# Mutating a minibinder against a Cohaesibacter homeodomain-like protein

The target is a homeodomain-like domain-containing protein from Cohaesibacter.

Target sequence: MSSSLPIVLQEIADITGDAMDAIELAQNYGGSRVQIPAYVQPEGHWLTDLVGLKKAKQICDFYRVITPEGRSIGYYMDVPLGLKSRHEIIRKRIDSLLAEGRSHDVIAREVGVSRLTVLRRSKEKPPDRGQMDLFSH

Starting binder sequence: MKIVSKEELLEFKRKLIDFKKKIEEGELDDYSSSELFSVLASIAKKLKEISKRLTEETEKIYEQLKIVFYLIANAFYKKLEEKNQ

In silico complex, binder last:
């Protein structure tokens, strides 16, 4: 069966053997450009922290390019946007804080938007809030 | 921290297979892509947590969970692509 994953995510899943790594990459870095270093870095580096040292080494080894001069260079990766747009992230945070009963002024300050933006959002019809019970007993 | 028994993993597998079918059959189309992706990301975190506590008894089931997760991710991105046409 051919993959429906974006090519970059399929590559990561193939390299590490775990599609969870690809999804976490998209979750944390979707919509941005990151640099895969030529050689694995210790803990503290974003990639090693994301997937662990062993898998980070596998990814670095896969993407390493050797120049004609013999230098090893890394890879600039455009991580697919499989995640919320900035506007969706902001709206979701506003909705969550409104549901908590926080004031519009507090919400505006915490989210970094105008009070008017919060007011407009509070007057929109709430979307259905169905949930999946994947973690119950 | 959490004890992960064979029975718990099999139940989680059944729930994941059901989730995949719901995505494929359109039962979750009223959810936004971001809401569904958040669920997908939560499943990924749960599976990685489970991987740290596998036993000989649960390892084979965990491998099946990884396959199901891959199929769910594909179902999600297939639906995402359809919405963007």
């Amino acid at each position: 069966m051919s993959s429906s994953l974006p090519i970059v995510l399929q590559e990561i899943a193939d390299i590490t053997g775990d599609a969870m790594d690809a999804i976490e990459l998209a979750q944390n870095y979707g919509g941005s450009r990151v640099q895969i270093p030529a050689y694995v870095q210790p803990e503290g580096h974003w990639l090693t922290d994301l997937v662990g040292l062993k898998k980070a080494k596998q990814i670095c080894d896969f993407y390493r390019v050797i120049t004609p001069e013999g230098r090893s260079i890394g890879y600039y990766m455009d991580v697919p946007l499989g995640l919320k747009s900035r506007h969706e992230i902001i709206r979701k945070r506003i909705d969550s804080l409104l549901a908590e009963g926080r004031s519009h002024d507090v919400i505006a300050r915490e989210v970094g938007v105008s009070r008017l933006t919060v007011l407009r959002r509070s007057k929109e019809k709430p979307p259905d809030r169905g949930q999946m019970d994947l973690f119950s007993h | 921290m959490k004890i992960v028994s064979k029975e718990e993993l099999l139940e989680f597998k059944r729930k994941l297979i059901d989730f995949k079918k719901k995505i494929e059959e359109g039962e979750l189309d009223d959810y936004s892509s971001s809401e569904l992706f958040s669920v997908l990301a939560s499943i990924a975190k749960k599976l990685k947590e489970i991987s740290k506590r596998l036993t000989e008894e649960t390892e084979k089931i965990y491998e099946q969970l990884k396959i199901v997760f891959y199929l769910i991710a594909n179902a999600f991105y297939k639906k995402l692509e359809e919405k963007n046409q």

All structures and binding effects here are computed predictions, and experiments might show something different.

1. The first round puts Y70P and F76W into the binder's third helix, and the modelled interaction gets far weaker. Y70 had hydrogen-bonded to target Q10 and rested against L5 and A19, while F76 had no steady partner. The mutant cannot be placed reliably on the target. Proline probably disrupts the helix, though the two mutations cannot be judged separately. The starting design remains the parent, the best design so far and the base for the next round.

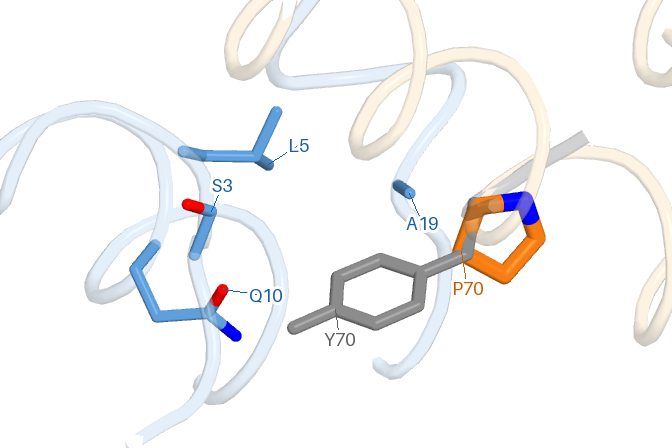
Y70P beside target S3, L5, Q10 and A19, with the old side chain in gray, the new one in orange and target residues in blue. Dashes in these pictures mark polar contacts in a single prediction; the description keeps to bonds found in a majority of the models.

2. F37M, in helix 2, is predicted to destabilize the complex. The binder's phenylalanine spans target I23, A26, Q27 and L83, whereas methionine keeps only A26 and Q27. A hydrogen bond from binder K15 to the backbone of target S136 also disappears. A broad ring seems to cover this patch better than a thin, flexible chain, and F37 stays.

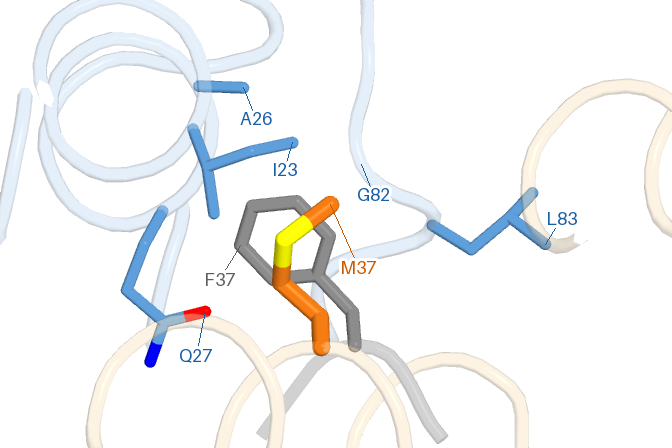
F37M with target I23, A26, Q27 and L83.

3. With K45D in helix 2, the design is far less likely to bind, by the model, and is dropped. The lysine only grazes target E24, and the aspartate version has no dependable binding geometry. A negative charge near that glutamate could be repulsive, but so faint a contact is thin evidence.

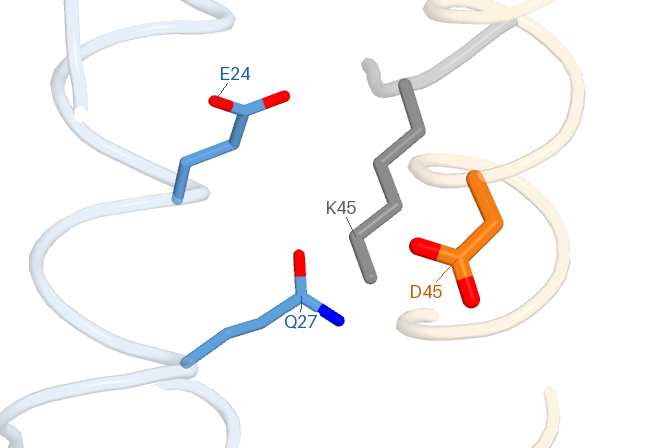
K45D near target E24 and Q27.

4. K45N tries a neutral side chain at the same position, and the modelled interaction weakens sharply. Again the binder's placement is uncertain. Asparagine has no charge to repel target E24, so losing the positive charge would better fit both results, although the marginal contact does not explain their size. The parent keeps K45.

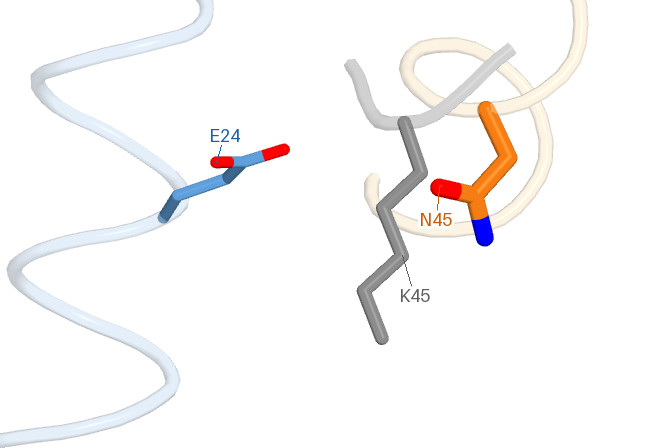
K45N next to target E24.

5. In helix 3, F69M is predicted to destabilize the complex severely. The parent's ring lies against target A19, M20 and I23, a nonpolar patch on a helix, and with methionine no trustworthy arrangement emerges. Being hydrophobic is apparently not enough here, and the ring's shape may matter too. F69 is retained.

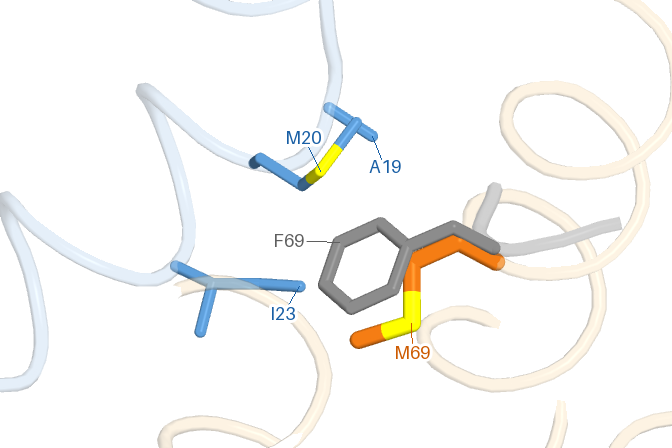
F69M against target A19, M20 and I23.

6. Y31Q and K45N, both in helix 2, together make binding less likely, by the model, and neither is kept. Binder Y31 had leaned on target Q131, but glutamine finds no lasting partner, and binder S42 loses target F135. N45 brushes target E24 much as lysine did. The contacts do not explain why this pair does less harm than K45N alone.

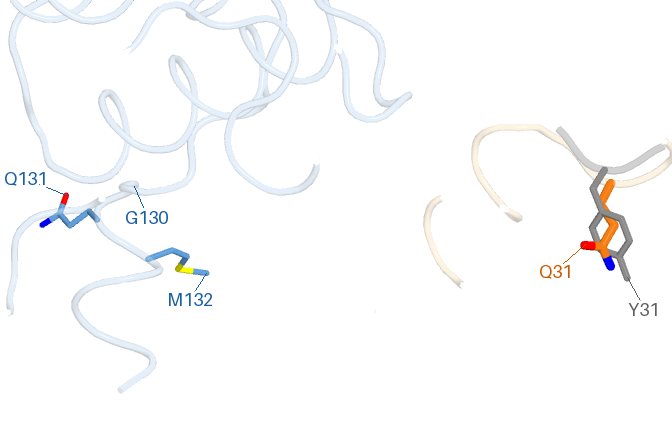
Y31Q with target G130, Q131 and M132.

7. This round pairs K15I in helix 1 with Y77I in helix 3, and the modelled interaction becomes much weaker. K15 had contacted target L134 and hydrogen-bonded to the backbone of S136, while Y77 covered target S4, L5, P6 and L9. Isoleucine offers neither a side-chain hydrogen bond nor a wide ring, so either change could account for the uncertain docking. The parent stands.

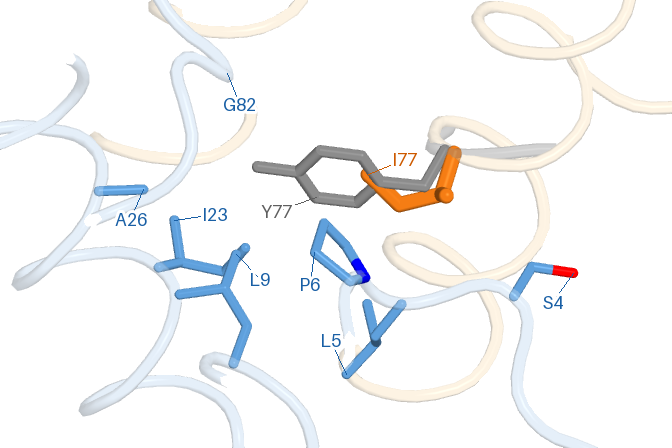
Y77I laid onto the parent's pose, with target residues including S4, L5, P6 and L9.

8. A73L, in helix 3, leaves the design far less likely to bind, by the model. The alanine sits just within reach of target L5 and I23, and the leucine variant has no well-defined position on the target. What looks like a gap may be too tight for a branched side chain, so A73 remains.

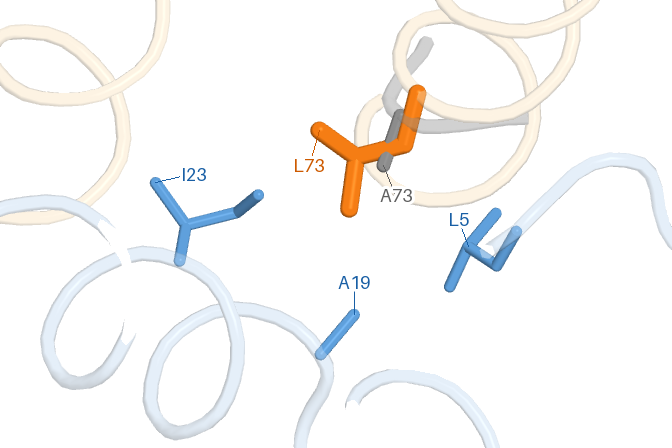
A73L among target L5, A19 and I23.

9. The helix 2 mutation K48Q is predicted to destabilize the complex greatly and is discarded. The binder's lysine runs along target M20 and forms salt bridges with D21 and E24. Glutamine can make hydrogen bonds but has no charge to pair with those acids, a likely reason the model cannot settle on a complex.

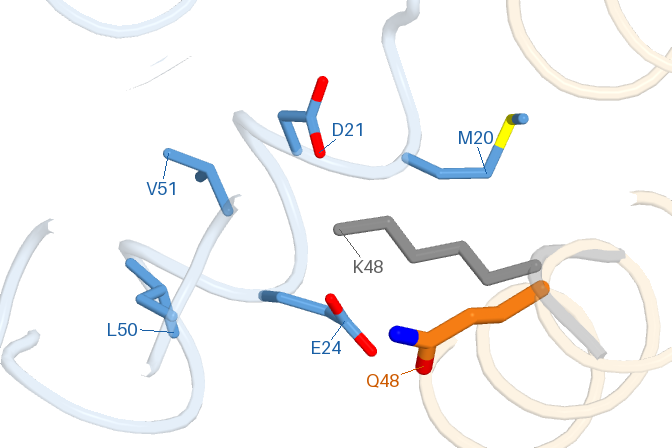
K48Q laid onto the parent's pose, near target M20, D21, E24 and L50.

10. L40F enlarges a side chain in helix 2, and the modelled interaction is far weaker. Leucine meets target I23, which binder F37, A44 and F69 also surround. A rigid ring may overcrowd this cluster, though the mutant's placement is too uncertain to show it. The parent is unchanged.

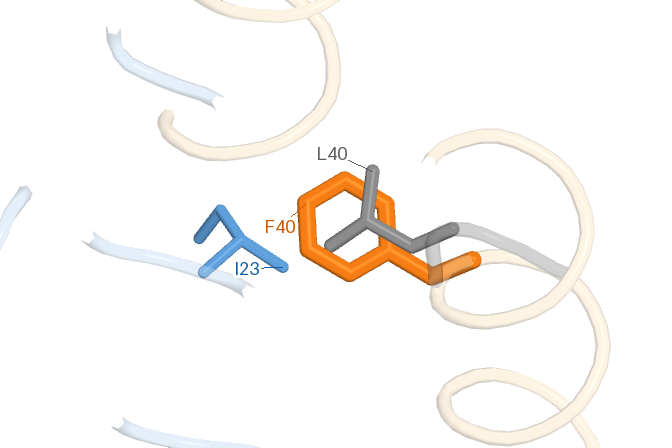
L40F beside target I23.

11. Y70E, in helix 3, is predicted to stabilize the complex. Glutamate preserves the hydrogen bond to target Q10 and the contact with A19 but gives up L5, whose backbone now gains a hydrogen bond with binder N74. The improvement comes despite the like charge of target D14 nearby. Perhaps removing the ring lets the target's N-terminal loop sit more comfortably. This design becomes the parent.

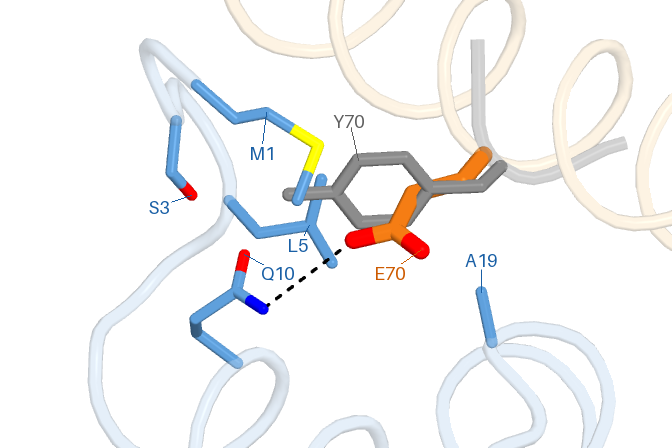
Y70E with target S3, L5, Q10 and A19.

12. With F37Y in helix 2, binding becomes much less likely, by the model. Phenylalanine contacts target I23, A26 and Q27 in this parent, and adding just a hydroxyl leaves no reliable complex. The site may lack room or a partner for a buried polar group. Together with round 2, this suggests a close fit for phenylalanine, which stays.

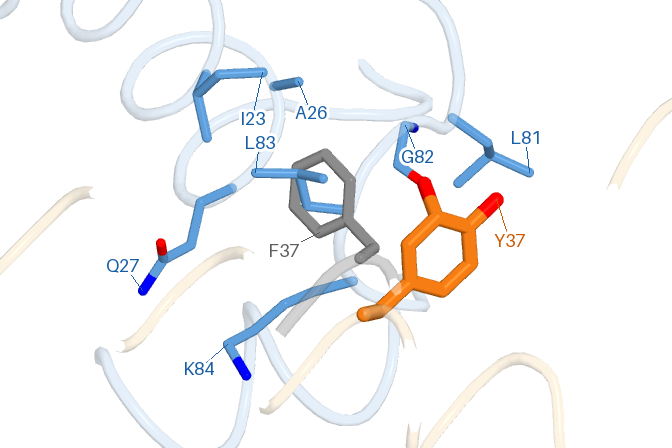
F37Y amid target I23, A26, Q27 and L81 through K84.

13. L47H in helix 2 arrives with F76P in helix 3, and the modelled interaction weakens drastically. In the parent, L47 touches target M20 and F76 touches target L83, while the mutant's contacts cannot be read with confidence. Histidine brings polarity to a greasy contact and proline tends to break helices, so either could be responsible. Both are dropped.

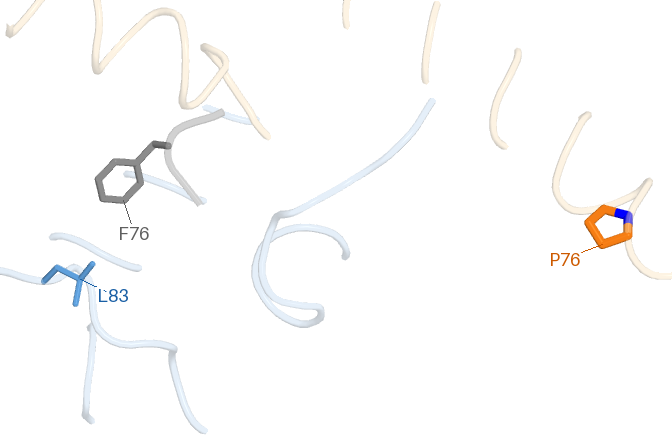
F76P laid onto the parent's pose, beside target L83.

14. K48L, in helix 2, is predicted to be strongly destabilizing for the complex. The parent's lysine makes a salt bridge with target E24, and the leucine variant finds no convincing way to dock. A polar and a nonpolar replacement have now fared alike, which points to the positive charge as the important feature. K48 stays.

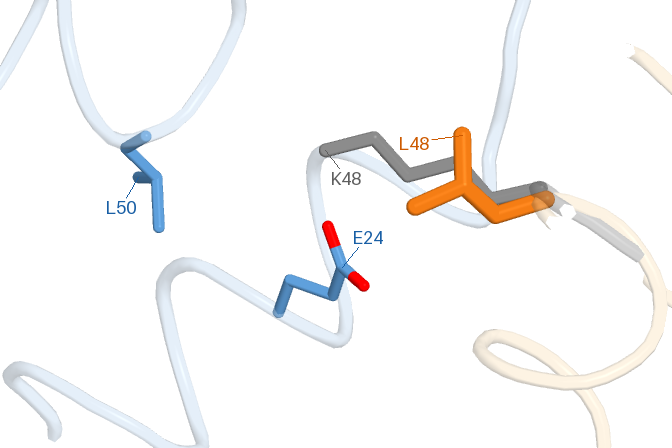
K48L laid onto the parent's pose, with target E24 and L50.

15. N74V, in helix 3, makes the design more likely to bind, by the model. Asparagine had hydrogen-bonded to the backbone of target S4 and L5, whereas valine simply nestles against S3, S4 and L5. Elsewhere, binder K48 gains contact with target D21, and binder I43 loses target F135. Nonpolar packing may be worth more here than hydrogen bonds that water could also supply. V74 joins E70 in the parent.

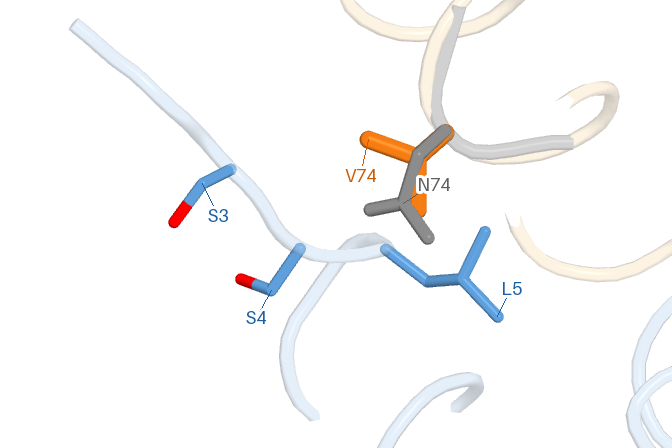
N74V by target S3, S4 and L5, with the old binder laid onto the new pose.

16. Combining L40F in helix 2 with F69I in helix 3 makes the modelled interaction far weaker. Both original residues touch target I23, with F69 also covering target A19 and M20, and the double mutant cannot be positioned with any certainty. L40F was harmful alone in round 10, so the share due to F69I is unknown. Neither is carried forward.

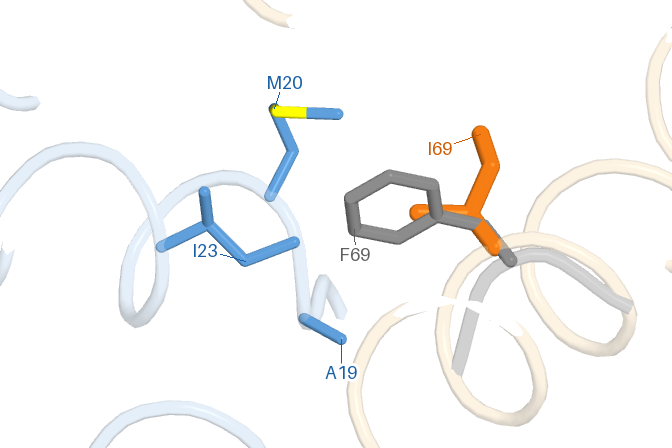
F69I facing target A19, M20 and I23.

17. I43A, in helix 2, leaves the predicted stability of the complex about the same. Neither side chain holds a consistent contact with the target, which probably explains the tolerance. Binder F37 picks up target G82, while binder Y77 lets go of target L81. With no clear gain, the parent keeps I43.

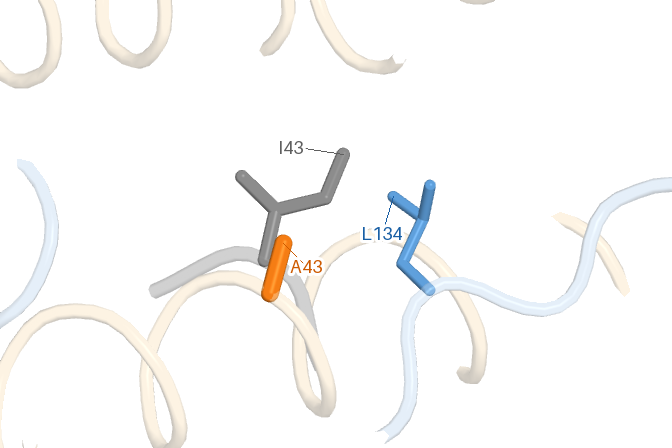
I43A with target L134.

18. L47G in helix 2 and Y77F in helix 3 are together predicted to stabilize the complex. Glycine gives up most of leucine's contact with target M20, while F77 keeps target L5, P6, L9 and L81 and adds I23. The binder shifts, and its F12 and Y62 now reach M20. Binder K66 trades its salt bridge with target D18 and its M20 contact for a hydrogen bond to the backbone of target G17. Extra room at 47 or a less polar ring at 77 could be behind the gain, and both mutations are kept.

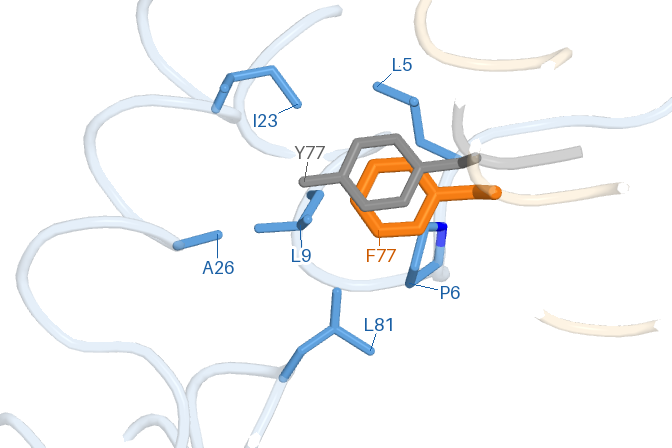
Y77F surrounded by target L5, P6, L9, I23 and L81.

The best design comes from round 18 and carries L47G, Y70E, N74V and Y77F. By the model, it is far more likely to bind than the starting design, and its interface is predicted with confidence.

Final binder sequence: MKIVSKEELLEFKRKLIDFKKKIEEGELDDYSSSELFSVLASIAKKGKEISKRLTEETEKIYEQLKIVFELIAVAFFKKLEEKNQ

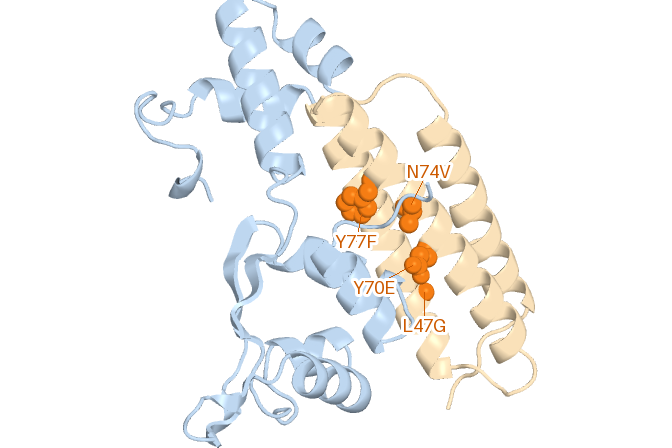
The whole final complex, with the target in pale blue, the binder in pale orange and the side chains that differ from the start as orange spheres.

The predictions favor a binder whose second and third helices enclose the nonpolar patch around target A19, M20 and I23. Binder F37, L40, A44, F69 and A73 form that core. Phenylalanine is preferred at 37 and 69, leucine over a ring at 40, and alanine over leucine at 73. Next to the core, the model favors a positive charge at binder position 48, facing target D21 and E24. It also prefers lysine at 45, for less obvious reasons.

Along the target's N-terminal stretch, the favored binder residues are a glutamate at 70 that hydrogen-bonds to target Q10 and a compact nonpolar valine at 74. A ring at 77 and glycine at 47 belong to the best design, though those positions were only ever changed in pairs. The early contacts with the target's C-terminal tail are absent from the final interface.

The changes to avoid, according to the model, are adding bulk around target I23, replacing the core rings with methionine, putting a hydroxyl on binder F37, and removing the charge of binder K45 or K48. Proline in helix 3 also looks risky, although it was never tested alone.